# Designing a minibinder against an IFIT1-like protein

The surface this binder covers is a largely helical stretch of interferon-induced protein with tetratricopeptide repeats 1-like, from Otophysi fishes, where nonpolar side chains and glycines lie among charged and polar residues.

Target sequence: MSEMSSIQDSLQSKLDQLECHFTWDIKKDDLVLTNILNRLEEQVKLGLGMEQGVARTHCSLGYVKFLLGRKEEALTHLLKSKTLIKENLGVNSDKTLIVTYGNFAWINYHMKNYTECESYLMKLQKINETFSIEPSSVPEVLGEKGWVIISQSDCPDI

Starting binder, 94 residues: SVERLLRVMERLFKEAGEGEFDDLAEKVARAIMEVFMEDKGESDEELYDRVYRAVREVFEEDKDDFDPDPFEDFLDKVFGLIWYLVKIYRFLKQ

Structure prediction before any mutation:
């Protein structure tokens, strides 16, 4: 029990340092989340959005459905995002997978799948080491962050 | 809104520069916004080219003020964001 609590605290510390939807400090209530969900599902249905948009939209859908309590659907969306990114970018997919892997790690942590959470944290660490990068400064990550802030914010100005 | 997009770009560029290029990040964001405000009904690729040229001009003007390696790293990250910013702008205008 004390050892499990220490493991959870160590995972939480690593998770808090990730760049993904869980760490971008975008608070949403359930009504706003439902509206965002409807827009994201329409984007997938119509093929709208940024380049690689279907894969990115599935990543966002994973996050939103998780917040709405639909955890198995959330994992399915993240898997689709990962598959599409790897199919589209092949050997160049790693930097684009940072956000998707971050969401995978966080969701598995909340579902108490700690082995799977650690697996995704290790994948992220390998990406950082391979490219000698800080995730907070990677254009593929920052571009998605900007897209999320603009298109999915509950800011009344937009 | 125009003010929100400018603030988002400034935030993204400051993060790309890891706090070391904040004044330059603000200058780049304003240059991009000026290009966006010229609404010419052009393709995404043509808008990308105009933004690219405006950003290159800003970096050329200031390149001697900074150590070359960190400056080039910041420059590469900014250029890597341009296409994303063109797409964000088009989303806001539809």
């Amino acid at each position: 029990m004390s050892e499990m609590s220490s493991i959870q605290d160590s995972l939480q510390s690593k998770l808090d340092q990730l760049e993904c939807h869980f760490t971008w400090d975008i608070k949403k209530d359930d009504l706003v989340l439902t509206n965002i969900l409807n827009r994201l599902e329409e984007q997938v249905k119509l093929g709208l959005g940024m380049e690689q948009g279907v894969a990115r939209t599935h990543c966002s859908l994973g996050y939103v459905k998780f917040l709405l309590g639909r955890k198995e659907e959330a994992l399915t969306h993240l898997l689709k995002s990962k598959t599409l990114i790897k199919e589209n970018l092949g050997v160049n997919s790693d930097k684009t997978l940072i956000v998707t892997y971050g969401n995978f790690a966080w969701i598995n942590y909340h579902m108490k799948n700690y082995t799977e959470c650690e697996s995704y944290l290790m994948k992220l660490q390998k990406i950082n080491e391979t490219f000698s990068i800080e995730p907070s400064s990677v254009p593929e990550v920052l571009g998605e962050k900007g897209w999320v802030i603009i298109s999915q914010s509950d800011c009344p100005d937009i | 809104s125009v003010e929100r997009l400018l603030r988002v770009m400034e935030r993204l560029f400051k993060e790309a520069g890891e706090g070391e290029f904040d004044d330059l990040a603000e200058k780049v964001a304003r240059a991009i916004m000026e290009v966006f405000m010229e609404d010419k009904g052009e393709s995404d690729e043509e808008l990308y080219d105009r933004v690219y040229r405006a950003v290159r001009e800003v970096f050329e003007e200031d390149k001697d003020d900074f150590d070359p390696d960190p400056f080039e790293d910041f420059l590469d990250k900014v250029f890597g964001l341009i296409w994303y910013l063109v797409k964000i702008y088009r989303f806001l205008k539809q």

All structures and binding outcomes here are computed, with none measured at the bench. Each candidate is compared with the parent sequence, the best design up to that point.

## The faces of binder helices 1 and 4

What does L12I/Y84F do? The binder's Leu12 rests on the target's Leu142 and Gly146, while Tyr84 lies against target Met50, Arg56, Glu140 and Gly143 and hydrogen-bonds to Arg56.

Result: Predicted affinity decreases, and the parent stays. Ile12 only grazes its partners, and Phe84 keeps Arg56 and Gly143 without the hydrogen bond. Either loss could matter.

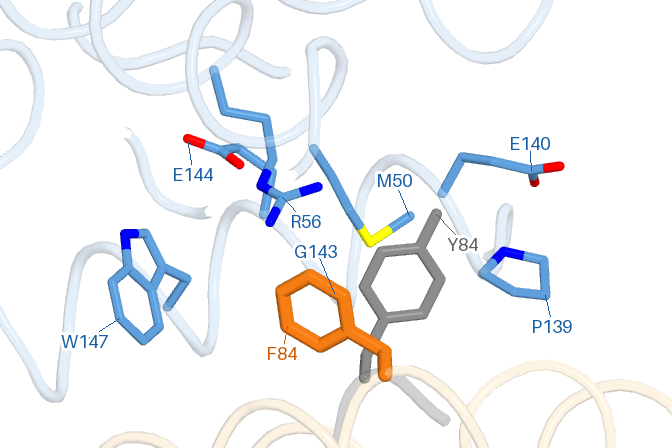
Y84F near target Met50, Arg56, Glu140 and Gly143, with the old side chain gray, the new one orange and target residues blue. Only one of the repeated predictions is pictured each time, with dashes for its possible hydrogen bonds; the description keeps to bonds found in a majority of the models.

How does R4I/A16L fare? Binder Arg4 hydrogen-bonds to target Ser153 and the Ile149 backbone, and contacts Ile150 and Ile158. Ala16 just brushes target Ser137 and Leu142.

Result: It comes out behind in the prediction. Leu16 settles against Ser137 and Leu142, but Ile4 holds no lasting contact. Losing arginine's reach and hydrogen bonds may contribute.

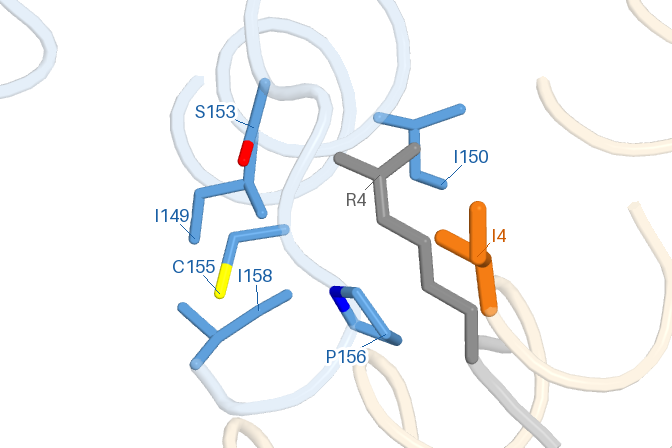
R4I near target Ile149, Ile150, Ser153 and Ile158.

What about L81F/F91N? Binder Leu81 sits on target Pro139 and Leu142, and Phe91 on Trp147 and Ser151.

Result: Predicted binding is far weaker, with no reliable placement of the binder. Added bulk at 81 or the loss of a ring beside Trp147 could be responsible.

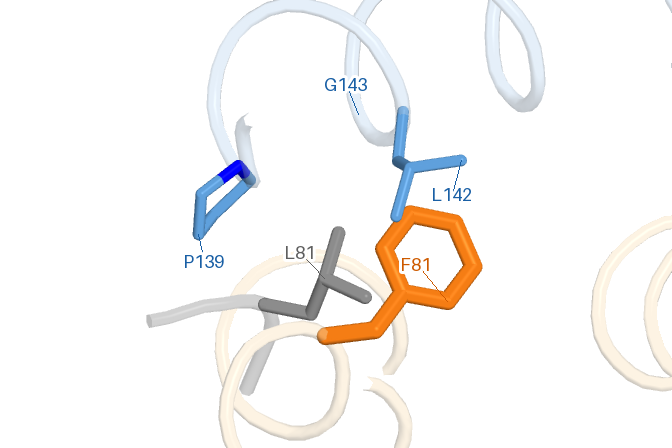
L81F near target Pro139, Leu142 and Gly143.

Where does A16L/I88V lead? Ala16 lies at the edge of target Ser137 and Leu142, while binder Ile88 covers Gly146, Trp147 and Ile150.

Result: The pair is expected to reduce affinity sharply, and the binding arrangement becomes uncertain. Leu16 still allowed a defined complex alongside R4I, which casts suspicion on the shorter valine without isolating it.

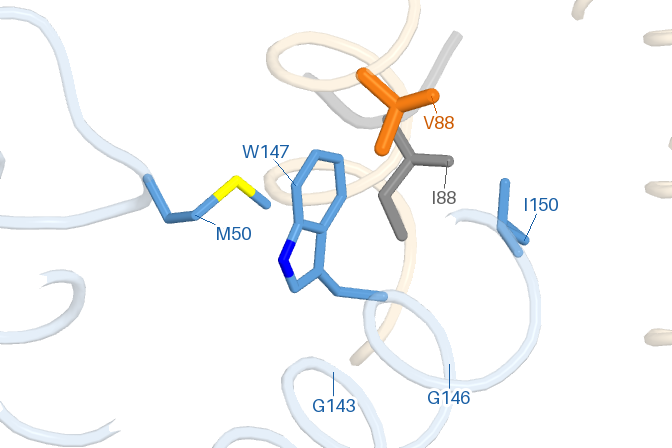
I88V near target Gly146, Trp147 and Ile150.

What follows from L12Y/K77R? Leu12 meets target Leu142 and Gly146. Binder Lys77 hydrogen-bonds to Ser137 and leans on Pro139.

Result: This candidate falls far behind in the prediction, leaving no trustworthy complex. Tyrosine may crowd the helix at Gly146, though arginine's share is unknown.

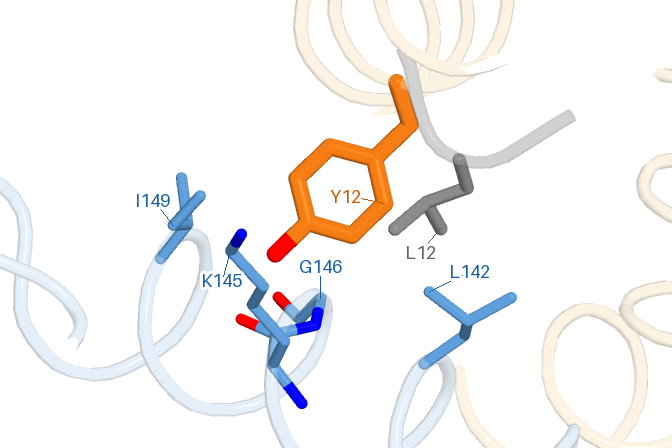
L12Y near target Leu142, Lys145, Gly146 and Ile149.

And A16T alone, at the binder alanine that skims target Ser137 and Leu142?

Result: The swap is predicted to weaken binding greatly, and the binder has no dependable position. Threonine branches close to the backbone and suits helices less than alanine, so it may disturb the local fit.

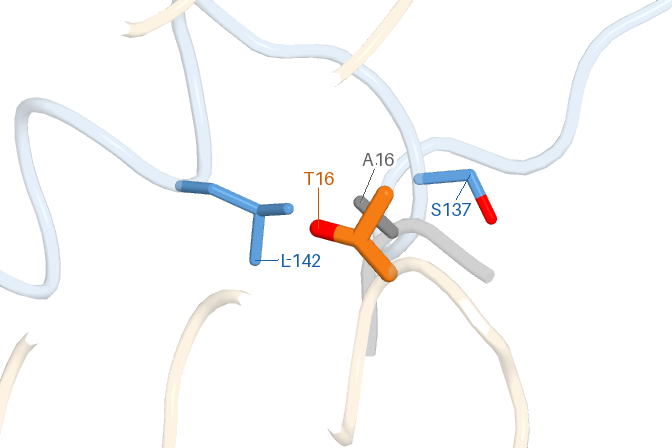
A16T near target Ser137 and Leu142.

## Around the target's Trp147 and Lys145

What happens with I88M/F91Y? Binder Ile88 contacts target Gly146, Trp147 and Ile150, and Phe91 contacts Trp147 and Ser151.

Result: Predicted affinity increases, and this becomes the parent sequence. Met88 keeps isoleucine's partners. Tyr91 adds contact with Ile150 and a hydrogen bond to the Ser151 backbone, although the Arg4–Ile150 and Lys87–Met50 contacts lapse. Flexible methionine and the added hydroxyl could each help.

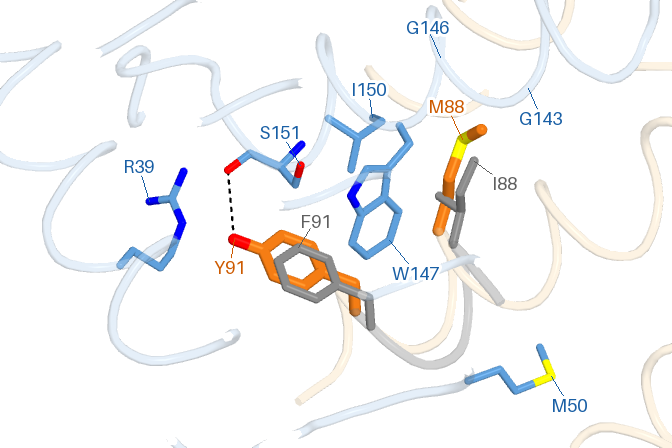
I88M/F91Y near target Gly146, Trp147, Ile150 and Ser151.

How does R11Y/K87E compare? Binder Arg11 sits close to the target's Lys145, both positively charged, and binder Lys87 now only brushes Trp147.

Result: The pair is predicted to strengthen binding, and both swaps carry forward. Tyr11 hydrogen-bonds to Lys145 and lies against it and Ile158, while Glu87 forms a salt bridge with target Arg56. Binder Glu15 loses its bridge to Lys145. A better match to the target's positive charges is the likely reason, with credit undivided between the swaps.

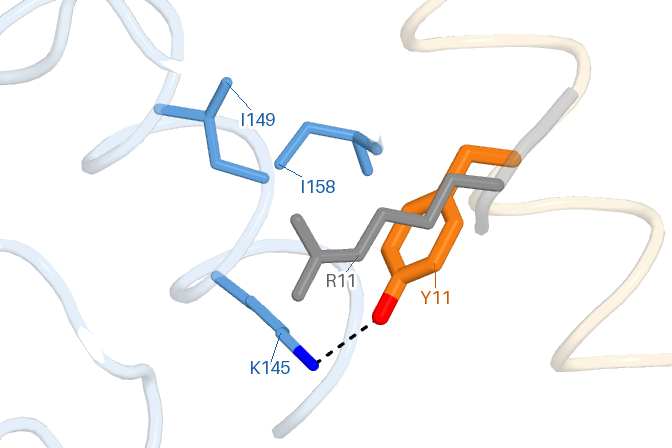
R11Y near target Lys145, Ile149 and Ile158.

## Over the target's glycines and flanking loops

What does Y84F do by itself? In this parent, binder Tyr84 rests on target Gly143.

Result: Predicted binding is essentially unchanged, so the parent stays. Phe84 touches Glu140 and Gly143, suggesting the hydroxyl is dispensable here. That hints at L12I as the earlier problem, though the parent then was different.

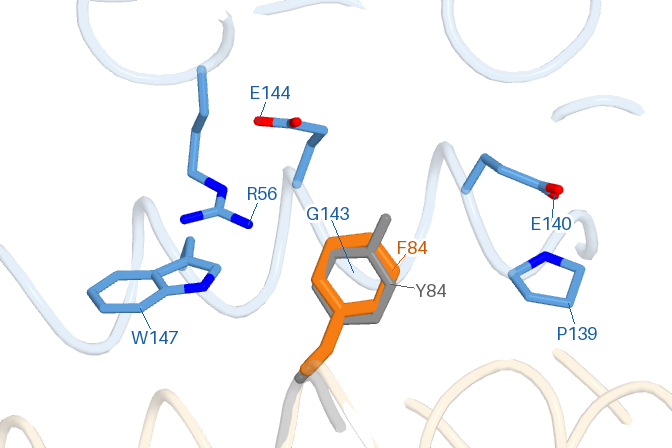
Y84F near target Arg56, Glu140 and Gly143.

What about R4K/Y84L? Arg4 now contacts target Ile149 and hydrogen-bonds to the backbones of Ile149 and Ser153, while Tyr84 covers Gly143.

Result: Predicted binding is weaker. Lys4 keeps those bonds and adds Ile150, Leu84 still meets Gly143, and binder Tyr91 gains a hydrogen bond to target Arg39. These contacts do not explain the decline.

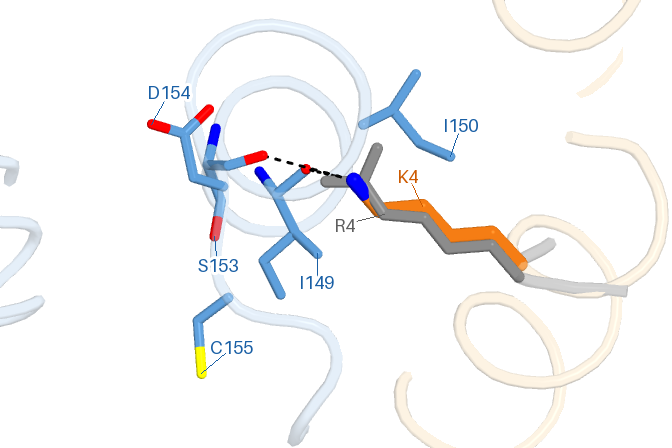
R4K near target Ile149, Ile150 and Ser153.

How does A16Q play out, given Ala16's faint contact with target Ser137 and Leu142?

Result: Predicted affinity decreases steeply. Gln16 reaches Leu142, but binder Glu18 and Lys77 lose their hydrogen bonds to Ser137. Every larger residue tried at 16 appears in a losing candidate, so space here seems limited.

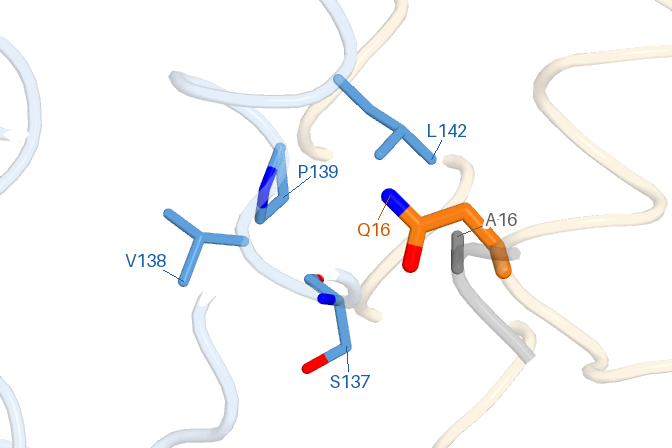
A16Q near target Ser137, Val138, Pro139 and Leu142.

What comes of R7I/M88N? Binder Arg7 grazes target Pro156, while Met88 spans Gly143, Gly146, Trp147 and Ile150.

Result: The candidate comes out far behind in the prediction, without a credible bound structure. Short, polar asparagine probably suits this nonpolar patch poorly, though R7I may contribute.

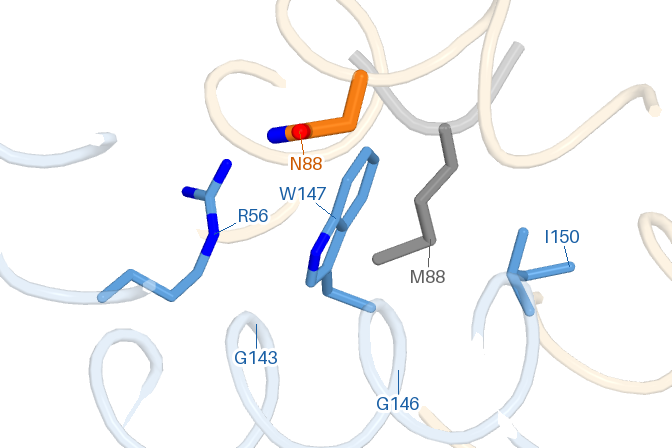
M88N, laid onto the earlier design's pose, near target Gly143, Gly146, Trp147 and Ile150.

What is the effect of Y11T/Y84F? Tyr11 hydrogen-bonds to target Lys145 and touches Ile158, and Tyr84 sits over Gly143.

Result: The pair is expected to reduce affinity. Thr11 has no lasting target contact, and Arg4 loses its bond to the Ile149 backbone. Phe84 meets Arg56, Glu140 and Gly143. Since Y84F alone was neutral, losing Tyr11 is the likely cause.

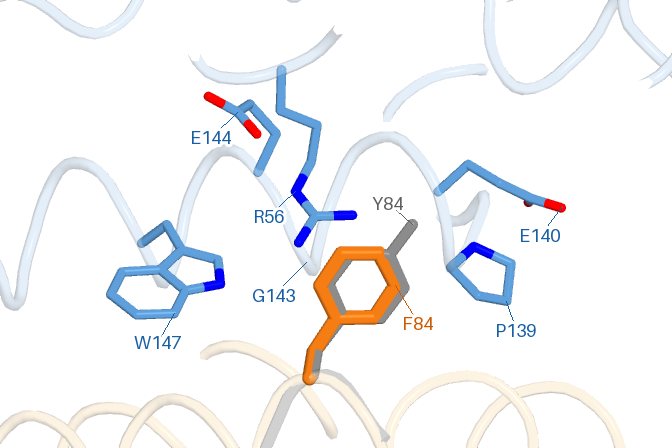
Y84F near target Arg56, Glu140, Gly143 and Trp147.

## Binder helix 3

What does D62H do, when binder Asp62 makes no regular contact with the target?

Result: It is expected to enhance affinity and joins the parent sequence. His62 also stays clear of the target, while Tyr84 gains contact with target Glu144. The effect may be indirect, and the contacts offer no clear explanation.

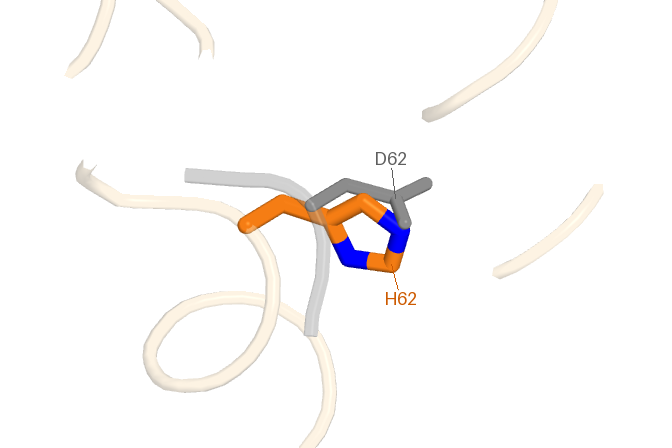
D62H, with no target residue close enough to be drawn.

And D44N, at a binder aspartate that likewise lacks a stable target partner?

Result: Predicted affinity holds about level, and the swap is not kept. Asn44 finds no partner either, and the Tyr84–Glu144 contact disappears, suggesting that contact counts for little.

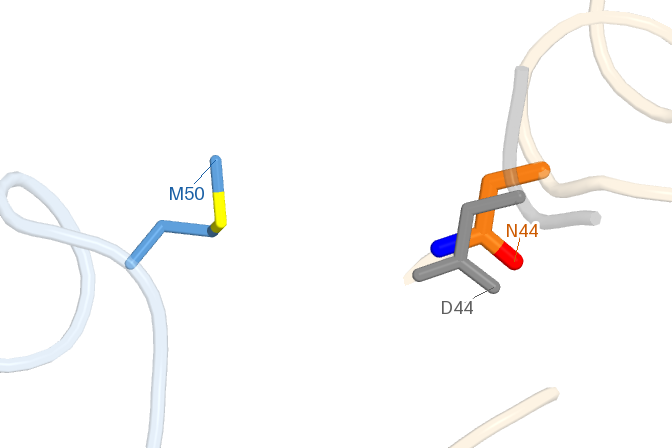
D44N near target Met50.

## The interface as a whole

The best design carries R11Y/D62H/K87E/I88M/F91Y. Its predicted binding is far stronger than the starting binder's, and its interface is modelled with confidence.

Final sequence: SVERLLRVMEYLFKEAGEGEFDDLAEKVARAIMEVFMEDKGESDEELYDRVYRAVREVFEEHKDDFDPDPFEDFLDKVFGLIWYLVEMYRYLKQ

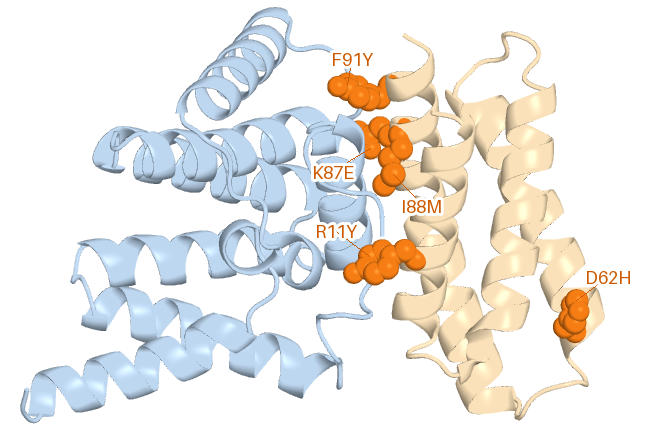
The final complex, with the target pale blue, the binder pale orange and side chains that differ from the start as orange spheres.

The predictions favor nonpolar cover along the target from Pro139 to Ile150, supplied by binder Val8, Leu12, Leu81, Met88 and Leu92. Methionine at 88 and tyrosine at 91 work as a pair around target Trp147. Position 84 accepts either tyrosine or phenylalanine over Gly143.

Around that core, they favor Tyr11 beside target Lys145, Glu87 opposite Arg56, Arg4 reaching the Ile149 backbone, and Glu18 and Lys77 bonding to Ser137. His62 is favored for unclear reasons.

The clearest thing to avoid is enlarging Ala16. The predictions also discourage shortening residue 88, removing the ring at 11 or 91, placing positive charges against Lys145 and Arg56, and replacing Arg4, Leu12, Lys77 or Leu81, although these cautions rest on paired swaps.